# Fitting a helical minibinder to Stage III sporulation protein D

A helical surface that mixes leucines and a tyrosine with charged side chains poses a double problem: a partner must cover the nonpolar groups while leaving the charges paired or in water. Stage III sporulation protein D from an Acholeplasmataceae bacterium presented such a site to an 83-residue minibinder.

Target sequence: MDYDIRLRVLKAAEIFLSDKSTVRGVAKQVDCSKSTVHKDLTERLPLLNQNLFLEVRNLLEYNKSIRHIRGGEATRRKFIRERQEKAE

Starting binder: DDDEEERERILKNSRAILRLEIQILSAIRKIRSAKKSSSPGSREEMKRLIKELAKLLKEFREKHPGNPEELKELEEMFKAAKQ

Backbone model:
């Protein structure tokens, strides 16, 4: 894998995980298309670091599971908080 | 549980490797850009970057000894960038 592509993939993963972001948010930040970032995180990242890929995959699935929830960010945070309190 | 603690440890180690590799690759990219530039400041920056990169590679070797193939690849990129 070319080192420029490798650097791009790792930076996208760091931003995605550190900010708990979205593919769109990462794409805007690294100035790449959403499809490029998605491919970097789902197809290229596993070739570089499988453990990081598993974390990225979990966050992608989480983001997908909540994207249909109305009310945006406030509702999302309330939903997460209620699950954490119930588990305790 | 016990699996959660181990997963957290694996995650912390993976994040440390990620950050260090990003630093190494970023330094290599900057050295390549400095070599293409003819400005006087670019030569001094390249010298600083080469010293920084050598230090980062030593840190990678010491902190992540389980990654010899990755280290070899990074060292080859460093050698190519210096030429």
């Amino acid at each position: 894998m070319d080192y420029d592509i490798r650097l791009r993939v790792l930076k996208a993963a760091e931003i995605f995980l550190s900010d708990k972001s979205t593919v769109r948010g990462v794409a805007k930040q690294v100035d790449c298309s959403k499809s490029t970032v998605h491919k970097d995180l789902t197809e290229r990242l596993p070739l570089l670091n499988q453990n990081l890929f598993l974390e990225v995959r979990n966050l992608l699935e989480y983001n997908k599971s909540i994207r249909h929830i109305r009310g945006g960010e406030a509702t999302r945070r309330k939903f997460i908080r209620e699950r954490q309190e119930k588990a305790e | 549980d016990d699996d959660e603690e181990e997963r957290e440890r694996i995650l912390k180690n993976s994040r440390a490797i990620l950050r260090l590799e990003i630093q190494i690759l970023s330094a290599i990219r900057k050295i390549r850009s400095a070599k293409k530039s003819s400005s006087p400041g670019s030569r001094e920056e390249m010298k600083r970057l080469i010293k920084e990169l050598a230090k980062l590679l030593k840190e990678f070797r010491e902190k992540h000894p389980g990654n010899p193939e990755e280290l070899k690849e990074l060292e080859e990129m460093f050698k190519a960038a210096k030429q």

All structures and outcomes here were computed, and none was checked by experiment. Each mutant was compared with its parent, the best design up to that point. Substitutions were always in the binder.

## 1. I10->V

I10, in the binder's first helix, lay against target N51. Shortening it to valine left predicted affinity about the same, and the parent was kept. V10 only grazed N51, which suggested that the missing methyl group had contributed little.

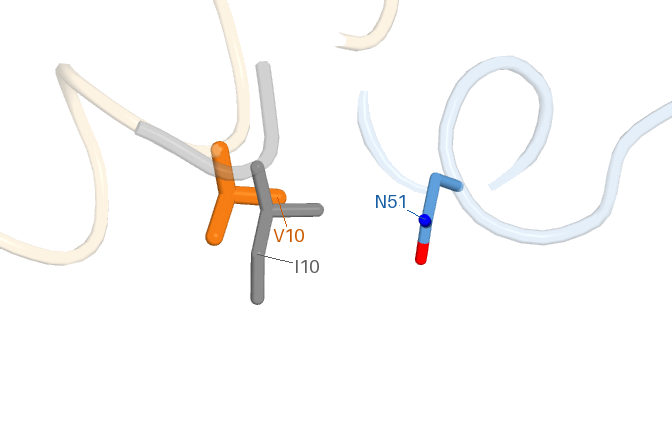
I10->V beside target N51, with the old side chain gray, the new one orange and the target blue. Throughout, dashed lines are the polar contacts of just the one model drawn; the text goes by what most predictions agree on, which may be fewer bonds.

## 2. L18->Y, I22->M and E70->Y

L18 and I22 both touched target L10 and E14, with L18 also reaching L52 and I22 reaching K11. E70, in helix 3, brushed target R6. Predicted affinity was far lower for this mutant, which was discarded. No reliable bound arrangement emerged. Tyrosine may have crowded the target leucines around position 18, but the three substitutions could not be judged separately.

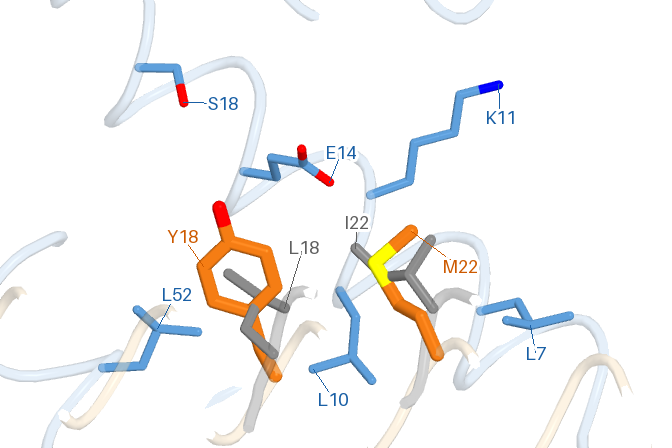
L18->Y and I22->M with target L10, K11, E14 and L52.

## 3. S14->L and L25->E

S14 rested on target L52, and L25 on target R6 and L7. Together the substitutions made no appreciable difference to predicted affinity, so the parent stayed.

L14 met target E55, while E25 formed a salt bridge with R6 but left L7. Binder R15 lost its bridge to E55, and binder I28 lost contact with target Y3. New interactions may have roughly paid for those surrendered.

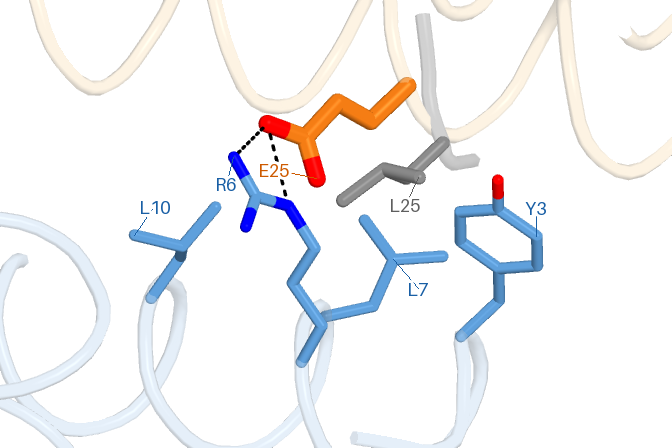
L25->E among target Y3, R6, L7 and L10.

## 4. R19->M and R29->E

R19 made marginal contact with target E14, and R29 stood near the like charge of target K11. Replacing both arginines was expected to hurt, and the mutant was dropped. It could not be placed confidently on the target, so contacts offered no explanation. Any relief of repulsion at position 29 was apparently outweighed.

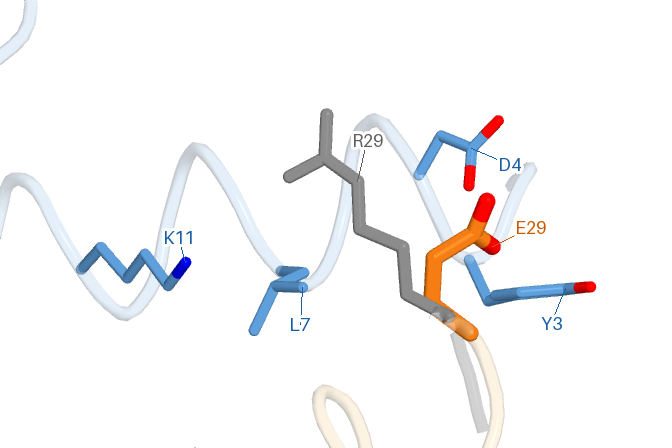
R29->E with target Y3, D4, L7 and K11.

## 5. I22->L

I22 sat midway along helix 1, against target L10, K11 and E14. With leucine there, predicted affinity was higher, and the mutant became the parent.

L22 retained L10 and E14. Binder L25 gained a backbone hydrogen bond to target Y3, and binder E70 reached target L48. Leucine has isoleucine's volume but branches farther from the backbone, so its shape probably let this helix settle more comfortably.

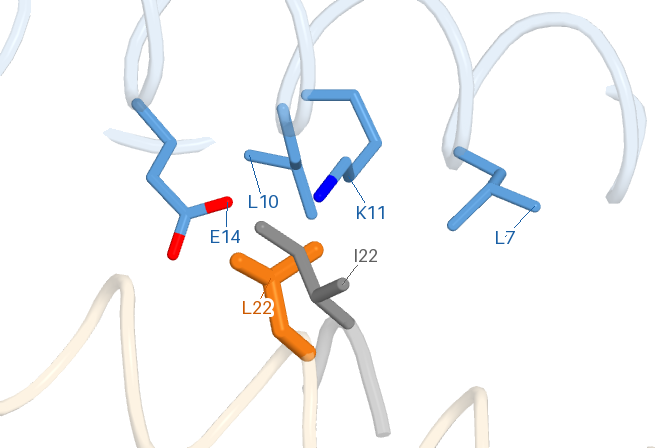
I22->L facing target L7, L10, K11 and E14.

## 6. M77->F

From helix 3, M77 touched target Y3 and R6. Phenylalanine was expected to help and was carried forward.

F77 kept the same partners. Salt bridges appeared from binder E21 to target R6 and from binder R32 to target D4, and binder R29 made a backbone hydrogen bond to Y3. A rigid aromatic ring plausibly supported the target tyrosine better than a flexible methionine had.

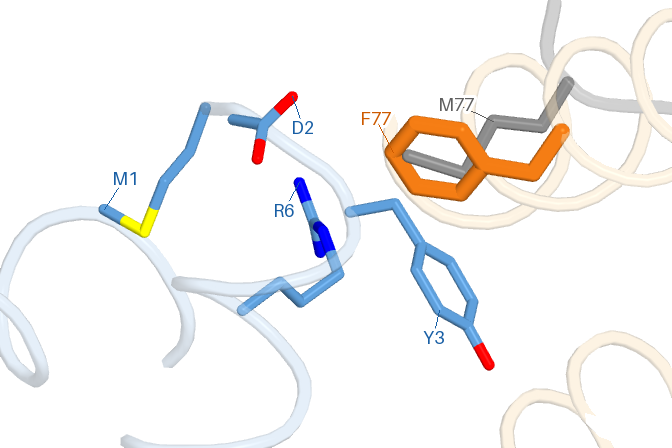
M77->F near target M1, D2, Y3 and R6.

## 7. I17->D

I17, in helix 1, made only glancing contact with target N49. Aspartate lowered predicted affinity and was not retained. D17 had no persistent partner on the target. So small a contact hardly explained the loss; aspartate's poor helix propensity, or the cost of a charge in partly sheltered surroundings, may have mattered more.

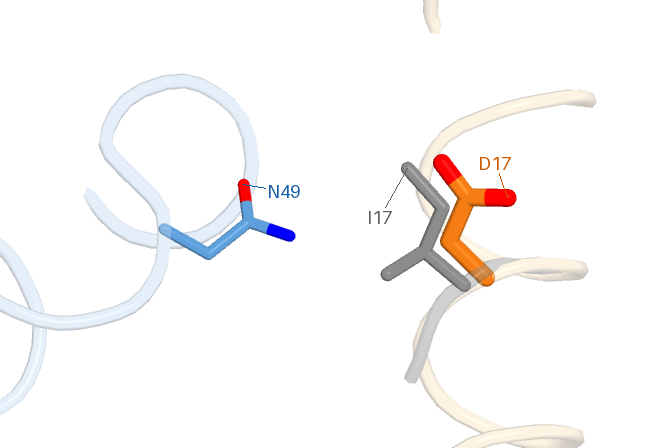
I17->D beside target N49.

## 8. L18->P, R29->H and R32->E

L18 covered target L10, E14 and L52. R29 had a backbone hydrogen bond to target Y3, and R32 touched Y3 while pairing with target D4. Predicted affinity fell far below that of the parent, which stood.

The bound structure was uncertain. Proline probably disrupted the main binding helix, and E32 could have repelled D4, although neither effect was isolated.

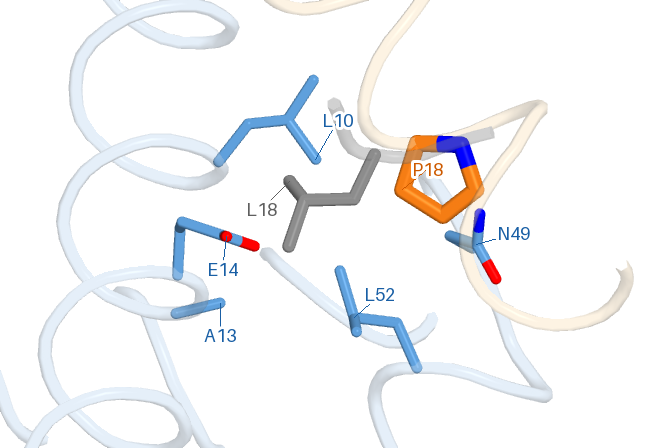
L18->P with target L10, E14, N49 and L52.

## 9. L11->V and L22->A

L11 leaned on target E55, and L22 on target L10 and E14. Trimming both was expected to hurt severely, and both leucines were kept. The mutant had no dependable binding geometry. Loss of nonpolar bulk at the central position 22 was a plausible cause, though V11 may have shared the blame.

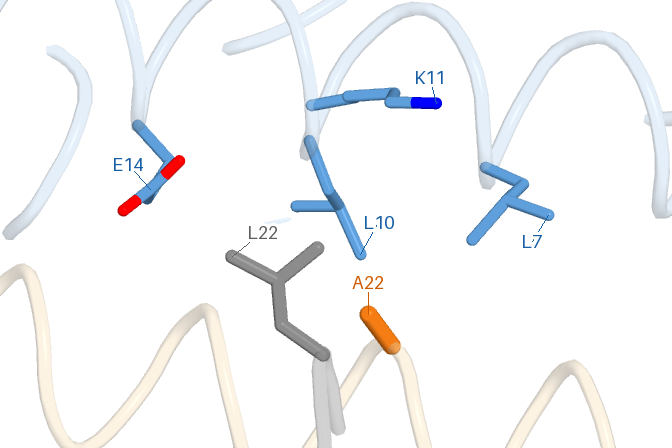
L22->A opposite target L7, L10, K11 and E14.

## 10. F77->L

The ring of F77 lay against target Y3 and R6. Leucine gave a much lower predicted affinity, so phenylalanine remained.

L77 still reached R6 but lost Y3. Binder R29 also lost its hydrogen bond to Y3, and distant contacts with target N51 and E55 lapsed. Methionine and phenylalanine had both reached the tyrosine, suggesting that this position needed reach as well as hydrophobicity.

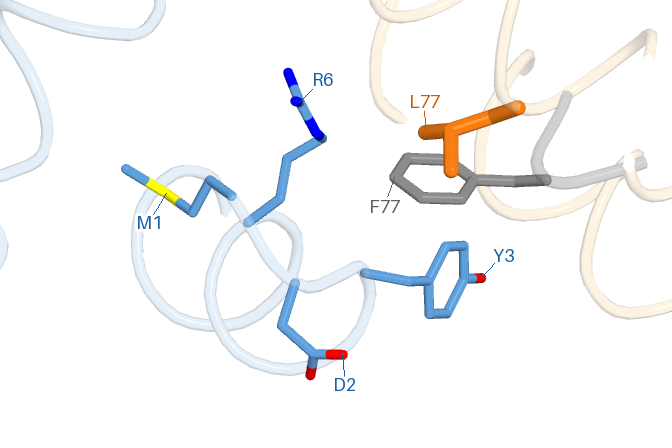
F77->L near target M1, D2, Y3 and R6.

## 11. L22->I and I28->Q

L22 contacted target L10 and E14, while I28, farther along helix 1, touched target Y3. The pair was expected to hurt greatly and was rejected.

I22 added target K11, but Q28 had no steady partner. Binder R29 lost its hydrogen bond to Y3 and approached K11, and binder F77 left target R6. Either altered central packing or poorer cover of Y3 could have been responsible.

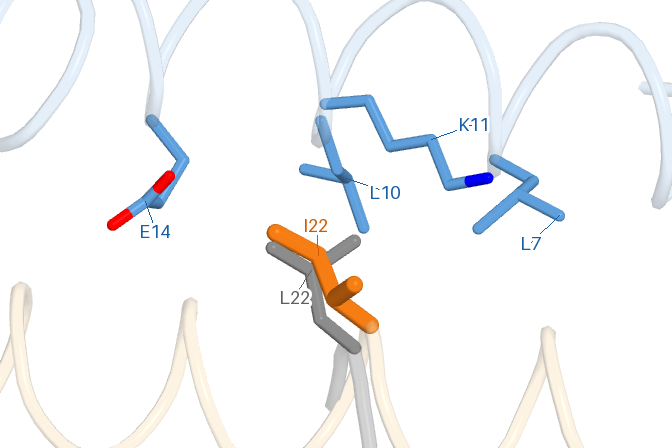
L22->I with target L7, L10, K11 and E14.

## 12. L22->I

Here L22, the neighbour of target L10 and E14, was changed alone. Predicted affinity was far lower, and the parent was unchanged.

I22 again added K11, and binder R29 again lay close to that target lysine. The preceding loss therefore did not require Q28. In this background, isoleucine's branching may have favored a fit that brought like charges together.

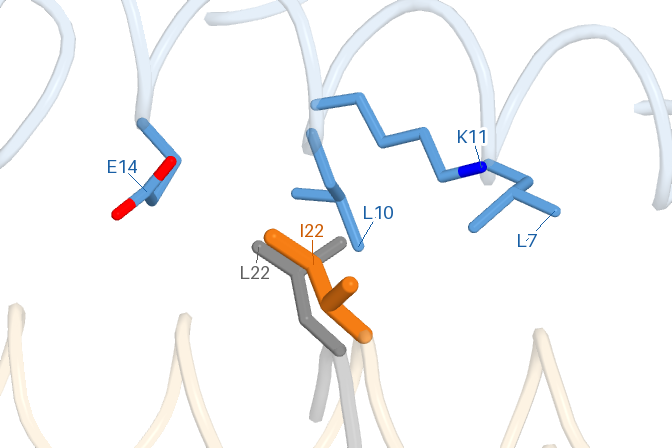
L22->I amid target L7, L10, K11 and E14.

## 13. L25->N

L25 nestled among target Y3, R6 and L7, with a backbone hydrogen bond to Y3. Asparagine drove predicted affinity sharply lower and was set aside.

No trustworthy complex was obtained. Glutamate had been tolerated here in mutant 3, alongside another substitution, so polarity alone was an unlikely explanation. Asparagine probably offered neither leucine's nonpolar surface nor glutamate's ion pair with R6.

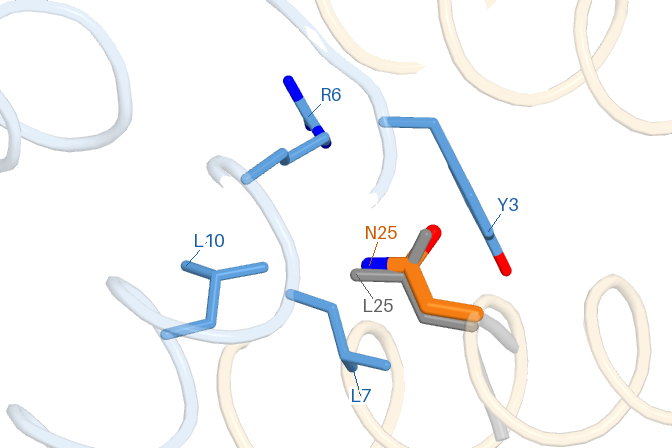
L25->N among target Y3, R6, L7 and L10.

## 14. L18->V and R32->Y

L18 touched target L10, E14 and L52; R32 touched target Y3 and bridged to D4. This mutant had higher predicted affinity and became the parent.

V18 kept L10 and L52 and exchanged E14 for target N49, while Y32 rested on Y3 without the salt bridge. Binder R15 switched from target E55 to E14 and hydrogen-bonded to target S18, and binder R7 took up E55. The backbone hydrogen bonds to Y3 disappeared. The smaller valine may have opened E14 to R15, or aromatic contact at position 32 may have helped; the credit could not be divided.

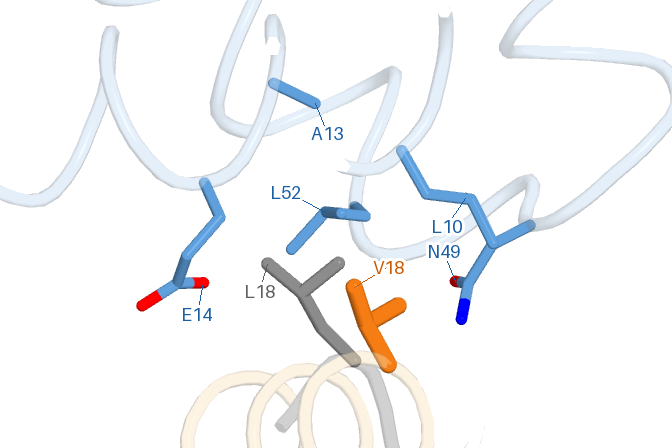
L18->V with target L10, E14, N49 and L52.

## 15. L22->I, I28->Q and A81->P

In the new parent, L22 met target L10, K11 and E14, I28 met target Y3, and A81 in helix 3 had no lasting target contact. The combination was expected to hurt badly and was not adopted.

The substituted positions kept their contact patterns, but binder R7, I10 and R15 lost target E55, N51 and L52, respectively. Proline may have disturbed helix 3, though I22 had already proved costly without it.

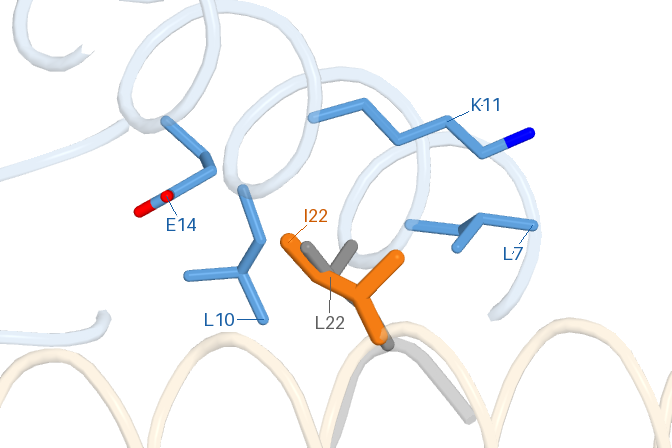
L22->I beside target L7, L10, K11 and E14.

## 16. L22->I, R29->Q and E70->V

L22 lay against target L10, K11 and E14. R29 touched target Y3 and L7 near the positive K11, and E70 formed a salt bridge with target R6. Predicted affinity came out higher, and all three substitutions entered the parent.

I22 now contacted L7, L10 and K11. Q29 preserved Y3 and L7 without the charge conflict, V70 only skimmed R6, and binder F77 lost R6. Neutralizing position 29 may have made isoleucine acceptable, but V70 could also have contributed, and no mutant separated them.

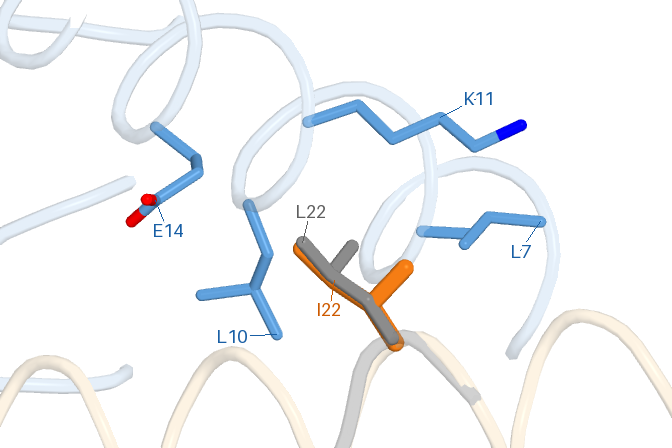
L22->I facing target L7, L10, K11 and E14.

## 17. R19->K

R19 lay along target E14 and formed a salt bridge with it. Predicted affinity was essentially unchanged with lysine, so arginine stayed. K19 kept the contact without the bridge, suggesting that this ion pair added little, perhaps because binder R15 also paired with E14.

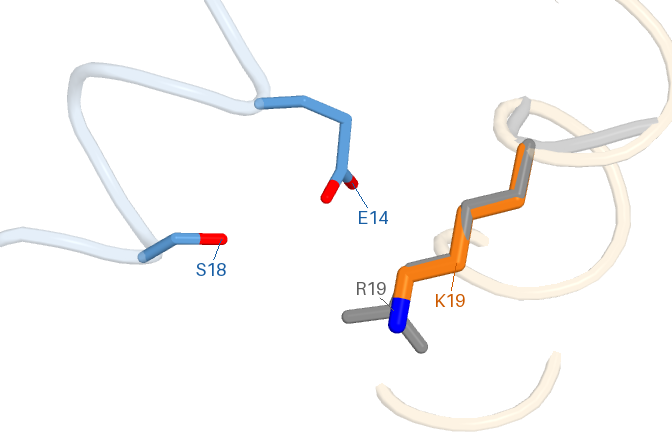
R19->K near target E14 and S18.

## What the target favored

Mutant 16 was the best design overall, with a confidently modelled interface and far higher predicted affinity than the start. Its net substitutions were L18->V, R29->Q, R32->Y, E70->V and M77->F.

Final binder: DDDEEERERILKNSRAIVRLEIQILSAIQKIYSAKKSSSPGSREEMKRLIKELAKLLKEFREKHPGNPEVLKELEEFFKAAKQ

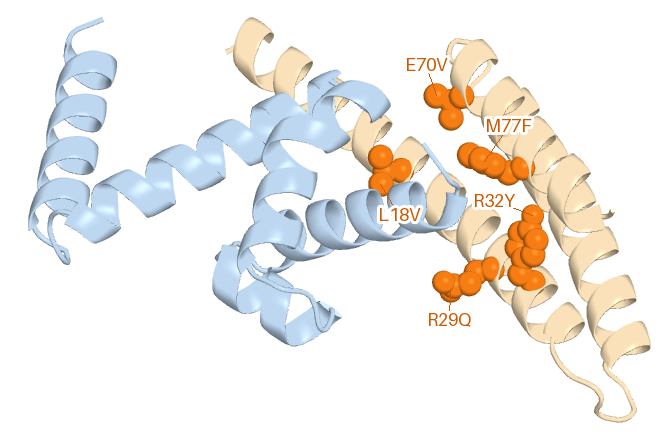
The final complex, with the target pale blue, the binder pale orange and side chains that differ from the start as orange spheres.

The predictions favored a nonpolar stripe on helix 1, where V18, I22 and L25 covered target L7, L10 and L52. Target Y3 was enclosed by binder L25, I28, Q29, Y32 and F77, with the clearest evidence for an aromatic ring at 77. Complementary charges bordered this core: binder E21 and E73 paired with target R6, and binder R15 and R19 with target E14.

Position 22 depended on its setting. Leucine was preferred while R29 remained, and isoleucine returned successfully only with Q29 and V70. The predictions disfavored asparagine at 25, aspartate at 17 and leucine at 77, along with combinations that put proline in a helix, tyrosine at 18 or alanine at 22.